Designing a nanobody against an orphan protein from Pseudoalteromonas

Our target is an orphan protein from Pseudoalteromonas, possibly a single domain of it: MRILIVAAVIIAAYLGYQHFDNQTRQNAFNTLLETIDVQPINQFELKQSLNTQVEARCQAIGTDETNLEKMEECLNLIHTYQDECELQIFRLAPVEFDNGSEAIDYGKRYQKCVLSNQFAYLVDTKTI

Our starting binder is a nanobody, numbered sequentially along its chain: EVQLVESGGGLVQAGGSLRLSCVASGITYDFLVMAWYRQPPGNERDWVATIAFEHTEYADSVKGRFTVSRDNAKNTLYLQMNSLEPEDTATYYCWDIIYDIWGQGTLVTVSS

Predicted structure:
């Protein structure tokens, strides 16, 4: 009985950490987008933040919708298309982004590229 | 500004074939991530096929009968539809997923 209670507490803590971590990454990205006009970022930093954000959106399917199969399918799309989408979407992008609207436009196009048809609904039109 | 225009729809008997075209108007256009959707009469739009770079995917209902392809030199996306069934009757739309651009649609009617 004590061992089962300890295991249940450990599992619950791990699941809570995963949910909190996903929310924290999404919130950090939204904050980044709100401050670009004041605090410019380079193209590499934007790409890294976008990749973290699309992963968090896929992982939220597993925690929020409780659908692990759909979550894994979403993550597999990122793996499949990430390199080509980075290359094609950012082909003519500036080295440094100092305009929030421009960064949002590149971000939306990138995220729709990697998430393709099935998961394009995960791209928020207001924040990305 | 880019517009997508579908063509090639019409009336065909069951077992027949049609090739739909989706032509992009404008100066330069790359079909990076594109989809075909269809809307049967009185129903919601259904996914048919996706082409993303070198990869294609198909709905189970059309797999083996439909083939999506593109010719970027002609700014044209194709949907080859073989072994058509009455259930394939719908208005067919092409969609640029990245830029969220839809064509006007082309009607396909498959008679039994």
């Amino acid at each position: 009985m004590r061992i089962l209670i300890v295991a249940a507490v450990i599992i619950a803590a791990y699941l809570g950490y995963q949910h909190f971590d996903n929310q924290t990454r999404q919130n950090a990205f939204n904050t980044l987008l709100e401050t670009i006009d004041v605090q410019p970022i380079n193209q590499f930093e934007l790409k890294q933040s976008l990749n973290t954000q699309v992963e968090a959106r896929c992982q939220a399917i597993g925690t929020d919708e409780t659908n692990l199969e759909k979550m894994e399918e979403c993550l597999n799309l990122i793996h499949t298309y990430q390199d080509e989408c980075e290359l094609q979407i950012f082909r003519l992008a500036p080295v440094e982004f100092d305009n929030g609207s421009e960064a949002i436009d590149y971000g939306k196009r990138y995220q729709k590229c990697v998430l393709s048809n099935q998961f394009a609904y995960l791209v928020d039109t207001k924040t990305i | 500004e880019v517009q997508l225009v579908e063509s090639g729809g019409g009336l065909v008997q069951a077992g027949g074939s049609l090739r739909l075209s989706c032509v992009a108007s404008g100066i330069t256009y790359d079909f990076l991530v594109m989809a075909w959707y269809r809307q049967p009469p009185g129903n919601e739009r259904d996914w048919v096929a996706t082409i993303a770079f070198e990869h294609t995917e198909y709905a189970d209902s059309v797999k083996g009968r439909f083939t999506v392809s593109r010719d970027n030199a002609k700014n044209t996306l194709y949907l080859q539809m073989n072994s058509l069934e009455p259930e394939d009757t719908a208005t067919y739309y092409c969609w640029d997923i990245i830029y969220d651009i839809w064509g006007q649609g082309t009607l396909v009617t498959v008679s039994s």

Every structure here is predicted, and every verdict on binding is computed from those structures rather than measured.

We begin with L32F, in CDR1, which is predicted to impair binding. The binder's Leu32 only grazes the target's Gln88, and with phenylalanine there the complex cannot be modelled reliably. The ring may be too bulky for this spot, although so faint a contact tells us little. The starting design remains the parent sequence.

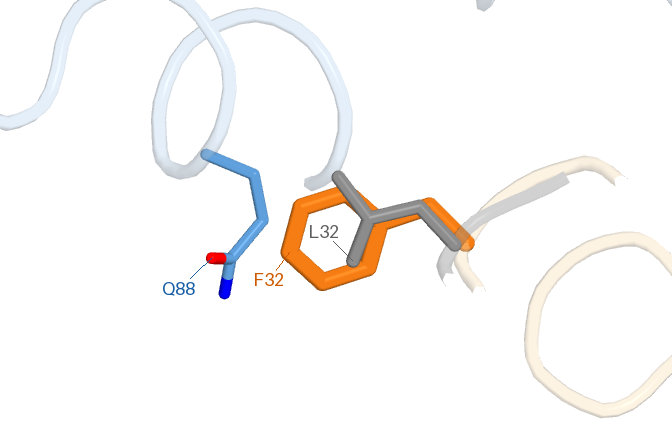
L32F near the target's Gln88, with the old side chain in gray, the new one in orange and target residues in blue. These views use one predicted model apiece and draw its polar contacts as dashes; the text follows the consensus of the predictions, so the two can differ.

Next door in CDR1, V33K outperforms the parent sequence in silico. Val33 rests against the target's Cys113 and Ser116. Lysine keeps the Cys113 contact and adds hydrogen bonds to the target backbone at Lys112, Cys113 and Leu115. This is the end of a helix, where exposed carbonyl oxygens welcome a positively charged donor. That plausibly outweighs some lost packing by the binder's Ile97 and Ile98, and we carry Lys33 forward.

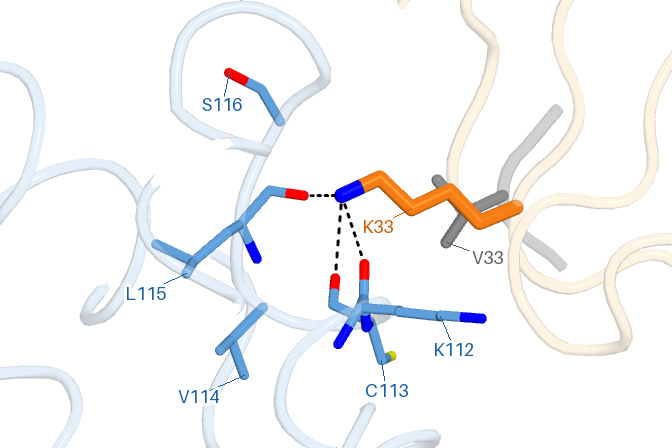
V33K beside target residues Lys112 through Ser116.

The candidate pairing D30N with K33V, both in CDR1, underperforms in silico. The binder's Asp30 has no lasting contact with the target, whereas restoring valine removes the amine that bonds to the target backbone. No dependable pose emerges. Losing lysine is the likelier cause, given the previous result, but Asn30 may contribute. We keep neither edit.

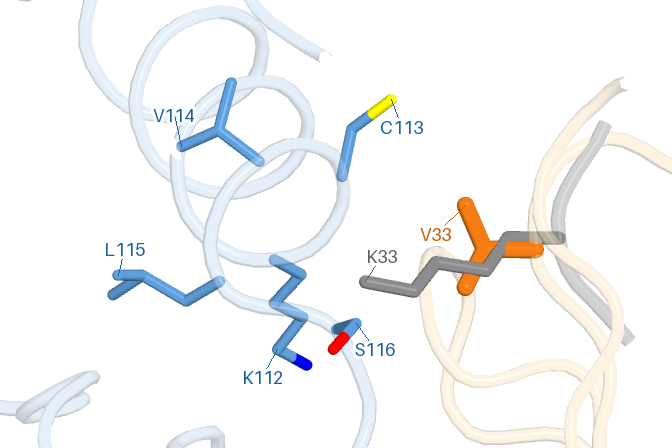
K33V beside target residues Lys112 through Ser116.

Now take F53Y in CDR2 with I97H in CDR3, a pair predicted to improve binding greatly. Phe53 lies against the target's Tyr81, Glu84, Cys85 and Cys113, while tyrosine merely brushes Glu84. Ile97 has only glancing contacts, but histidine hydrogen-bonds to the backbone of the target's Lys112 and sits against Cys113.

The whole binder also shifts. Its Lys33 gives up the bond to the target's Leu115 and the packing against Cys113, but now leans on Tyr81 and bonds to Ser116. The framework's Tyr37 gains a bond to the backbone of the target's Asn117, and the binder's Ile98 loses its packing with Arg109. The gain may come from this reseating, and we cannot assign it to either edit. Both enter the parent sequence.

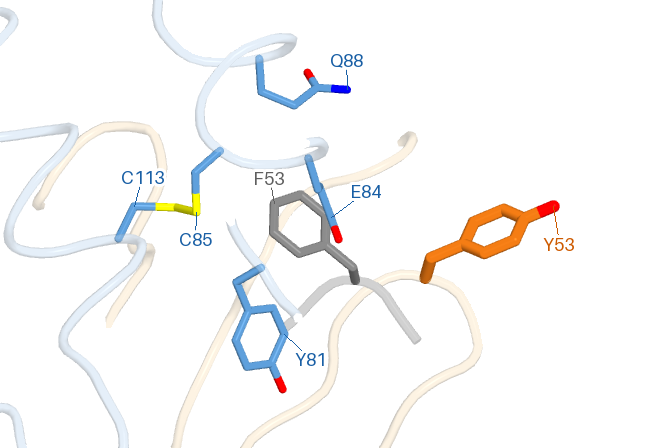
F53Y with the target's Tyr81, Glu84, Cys85, Gln88 and Cys113.

With K33R, the candidate underperforms by a wide margin in silico. Arginine, like lysine, lies against the target's Tyr81 and hydrogen-bonds to Ser116 and the Cys113 backbone, so the contacts do not explain the drop. Perhaps its broad, flat tip fits less comfortably than a compact amine. Lys33 stays.

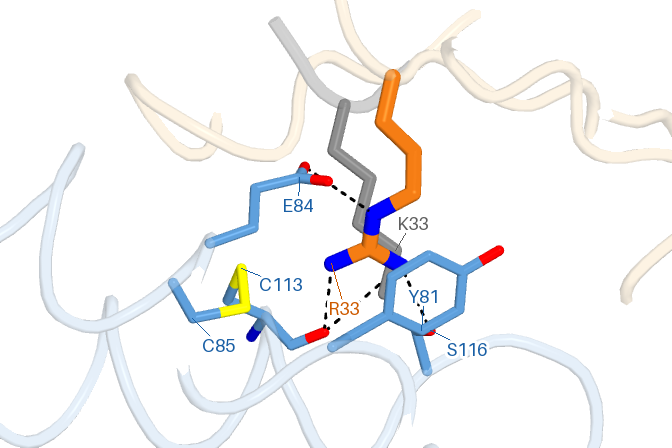
K33R among the target's Tyr81, Glu84, Cys85, Cys113 and Ser116.

In CDR2, A52S is predicted to improve binding. Serine preserves alanine's contact with the target's Tyr81, and its hydroxyl adds a hydrogen bond to Glu84. The backbone of the binder's Tyr53 now bonds to Glu84 too, and Asp100 in CDR3 settles against the target's Arg109. A small donor seems to suit the nearby carboxylate while taking little extra room. Ser52 joins the parent sequence.

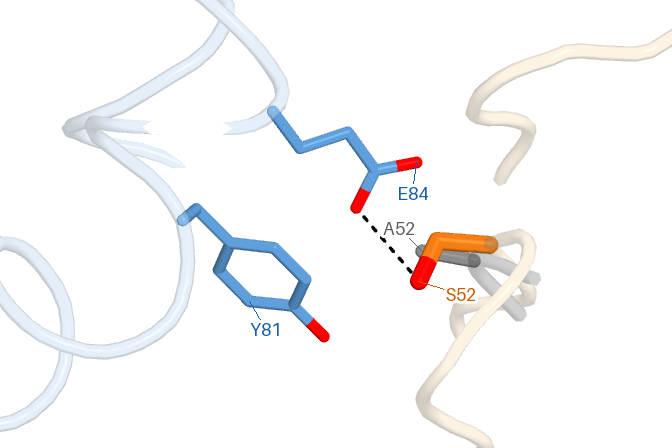
A52S next to the target's Tyr81 and Glu84.

Back in CDR3, H97L leaves predicted binding about the same. By this stage His97 simply rests on the target's Cys113, and leucine does likewise, while the binder's Tyr37 picks up packing against Asn117. This suggests that histidine's polar ring is dispensable here. The parent sequence keeps His97.

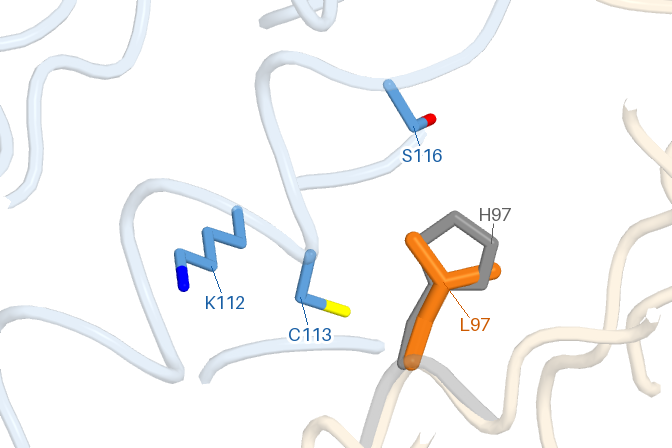
H97L with the target's Lys112, Cys113 and Ser116.

The next candidate combines T50V, Y53F and H55I in CDR2, and is predicted to impair binding severely. In the parent sequence, Thr50 hydrogen-bonds to the target's Asn117, Tyr53 bonds through its backbone to Glu84, and His55 lies against Thr80 and Tyr81. The variant has no trustworthy pose. Valine resembles threonine in shape but lacks its hydroxyl, making it a reasonable suspect, though we cannot separate the edits. All are dropped.

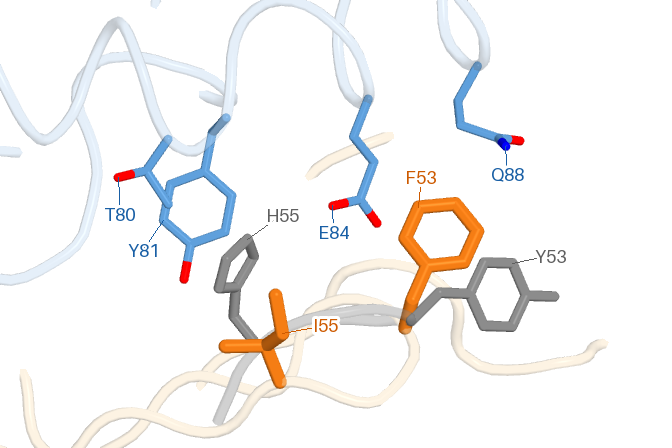
Y53F and H55I laid onto the earlier design's pose, with the target's Thr80, Tyr81, Glu84 and Gln88.

Spread across the CDRs, L32N, T50I and D100G together underperform heavily in silico. Leu32 only skims the target's Gln88, but Thr50 supplies the bond to Asn117, and Asp100 lies against Arg109 and Lys112, forming a salt bridge with the lysine. Isoleucine and glycine cannot provide those polar side-chain interactions, and the binder's placement becomes uncertain. Any of the edits could contribute, and none is kept.

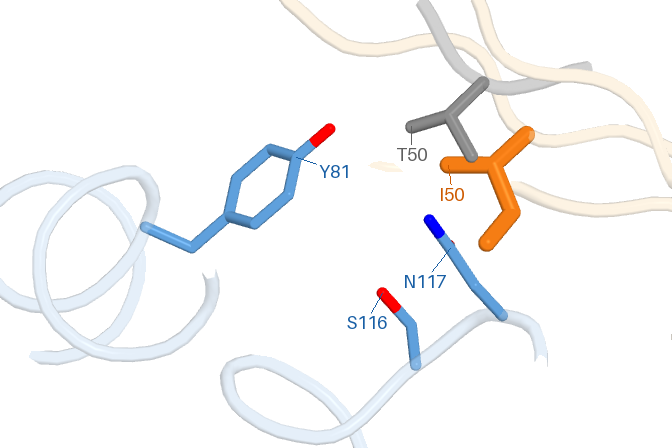
T50I near the target's Tyr81, Ser116 and Asn117.

On its own, S52Y is predicted to impair binding sharply. Ser52 tucks against the target's Tyr81 and bonds to Glu84, whereas tyrosine leaves us without a credible complex. Both side chains have a hydroxyl, but tyrosine holds it at the far end of a large ring. Since alanine is also accommodated, we can infer that space is tight. Ser52 stays.

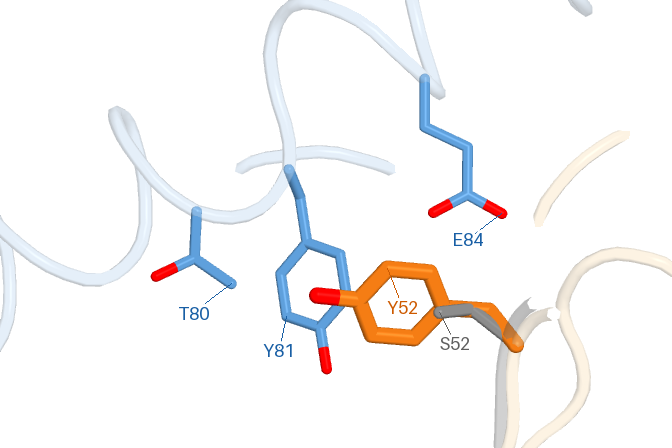
S52Y laid onto the earlier design's pose, with the target's Thr80, Tyr81 and Glu84.

Another candidate brings together K33G, S52Q and D100G, and it greatly underperforms the parent sequence in silico. The glycines remove the side chains that bond to the target's Cys113 and Ser116 and pair with Lys112. Glutamine puts a longer chain where serine meets Tyr81 and Glu84. No reliable pose results, and with so much disturbed we cannot apportion the loss. We discard these edits.

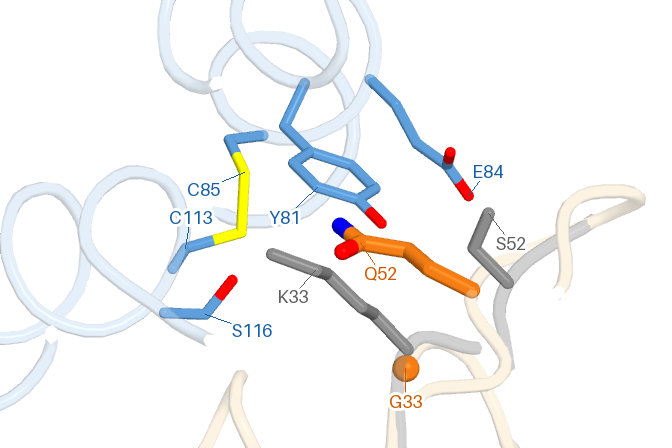
S52Q and K33G with the target's Tyr81, Glu84, Cys85, Cys113 and Ser116.

Then comes D100V in CDR3, predicted to impair binding. Valine still touches the target's Arg109 and Lys112, and the binder's His97 gains contact with Ser116, but the salt bridge to Lys112 is gone. With packing preserved, the negative charge looks like the useful feature against this basic patch. We retain Asp100.

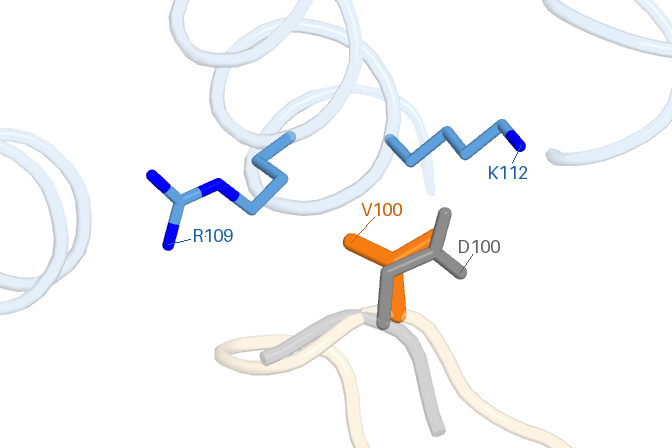
D100V facing the target's Arg109 and Lys112.

For H55M in CDR2, the candidate performs on a par with the parent sequence in silico. His55 sits against the target's Thr80 and Tyr81, which methionine scarcely reaches. The binder's Ser52 also loses its bond to Glu84, so we should be wary of treating that bond as essential. Position 55 appears to have some latitude, and histidine remains.

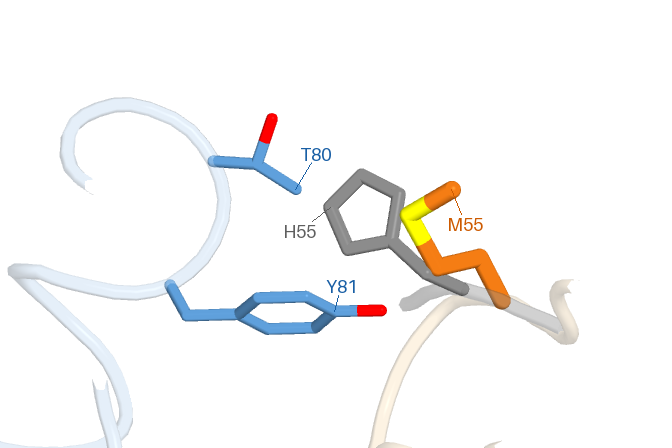
H55M beside the target's Thr80 and Tyr81.

Returning to CDR1, K33F is predicted to impair binding greatly. Phenylalanine nestles against the target's Tyr81, Glu84, Cys85 and Cys113, but cannot make lysine's hydrogen bonds to Ser116 and the Cys113 backbone. The binder's Tyr37, Glu57 and Asp100 also lose packing against the target's Ala120, Tyr81 and Arg109, respectively. Taken with valine and arginine, this suggests that the site favors a slender chain with a compact donor at its tip. We keep Lys33.

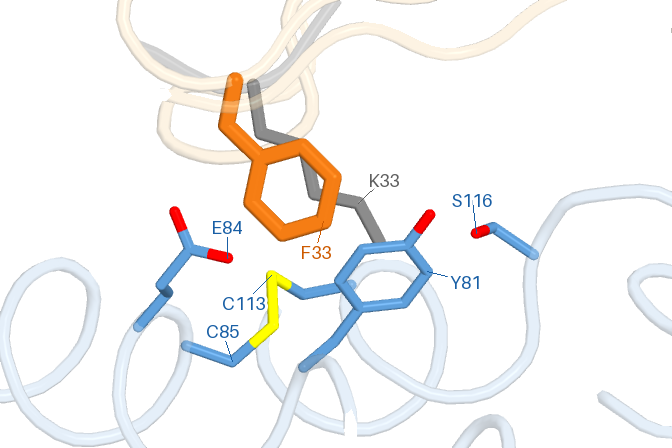
K33F among the target's Tyr81, Glu84, Cys85, Cys113 and Ser116.

A candidate with F31M, Y53V and H97L, one edit in each CDR, outperforms the parent sequence in silico. Neither residue at position 31 stays in contact with the target. Val53 keeps the backbone bond to the target's Glu84 and adds packing against it, while Leu97 touches Ser116 as well as Cys113. The framework's Tyr37, Glu44 and Arg45 gain contacts with the target's Thr127, Ile128 and Lys126, respectively, although the binder's Asp100 slips off Arg109. H97L alone made no clear difference, so the gain probably involves the other edits or the combination. All three go forward.

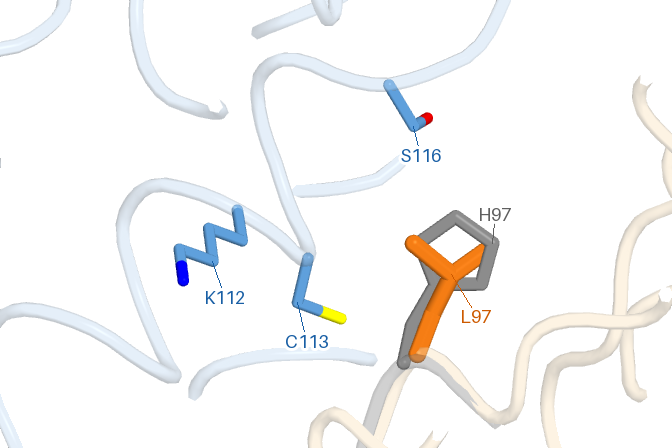
H97L alongside the target's Lys112, Cys113 and Ser116.

In CDR2, T50K underperforms markedly in silico. Thr50 hydrogen-bonds to the target's Asn117, and with lysine the binder finds no convincing placement. Lysine can donate hydrogen bonds too, but it is much longer and charged. Together with the candidates carrying valine or isoleucine here, this points toward a need for a short polar side chain. Thr50 stays.

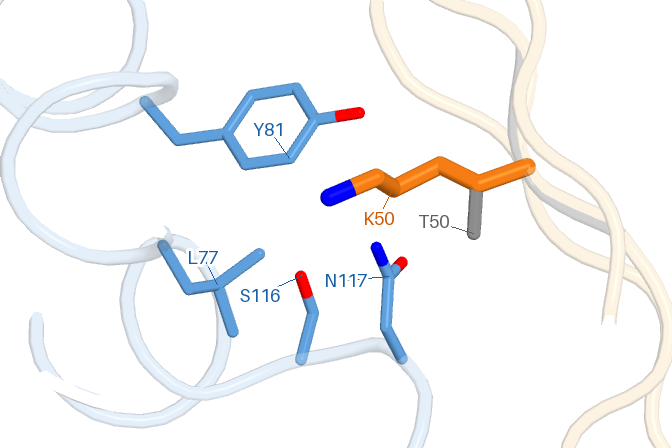
T50K laid onto the earlier design's pose, with the target's Leu77, Tyr81, Ser116 and Asn117.

With Y99Q in CDR3, predicted binding is essentially unchanged. Tyr99 only brushes the target's Arg109, and glutamine makes no persistent contact, so there seems little to lose. The parent sequence keeps tyrosine.

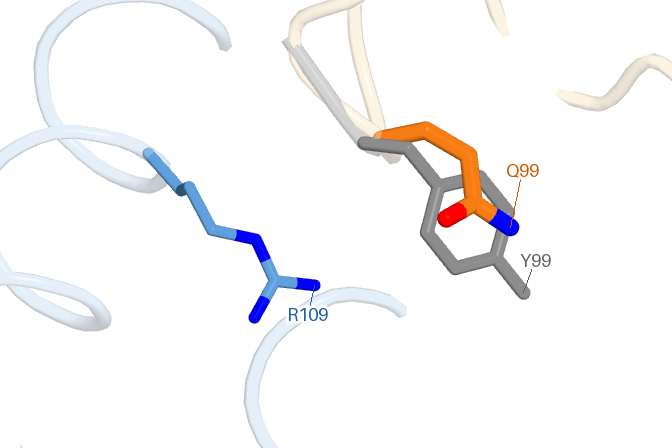
Y99Q near the target's Arg109.

The best design overall therefore carries F31M, V33K, A52S, F53V and I97L relative to the start. It far outperforms the starting nanobody in silico, and its interface is predicted with confidence.

Here is its sequence: EVQLVESGGGLVQAGGSLRLSCVASGITYDMLKMAWYRQPPGNERDWVATISVEHTEYADSVKGRFTVSRDNAKNTLYLQMNSLEPEDTATYYCWDLIYDIWGQGTLVTVSS

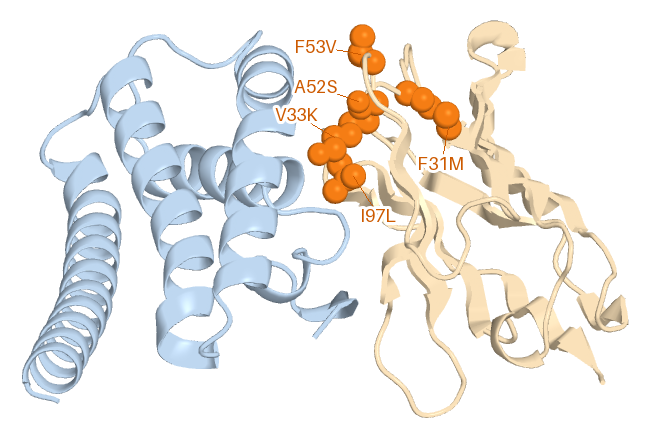
The whole final complex, with the target in pale blue, the binder in pale orange and side chains that differ from the start as orange spheres.

So what does this target want from a binder? The predictions favor precisely sized polar side chains: lysine at 33 for the target's Ser116 and Cys113 backbone, threonine at 50 for Asn117, a small serine at 52 for Glu84, and aspartate at 100 for Lys112. Position 53 can bond to Glu84 through its backbone and needs no aromatic ring, while leucine or histidine at 97 can cover Cys113. Positions 55 and 99 tolerate the substitutions tried.

Around these, the modelled interface uses the binder's Glu57 against the target's Tyr81 and Asn117, and Ile98 against Gln88, Ile89 and Arg109. The binder's Tyr37, Glu44, Arg45, Trp47, Trp95 and Trp102 meet the target's stretch from Asn117 to Ile128, though none of these supporting positions is varied. The predictions argue against rings at 32, 33 and 52, arginine at 33, lysine at 50 and losing the charge at 100. Above all, they favor keeping well-fitted polar contacts over trading them for more hydrophobic packing.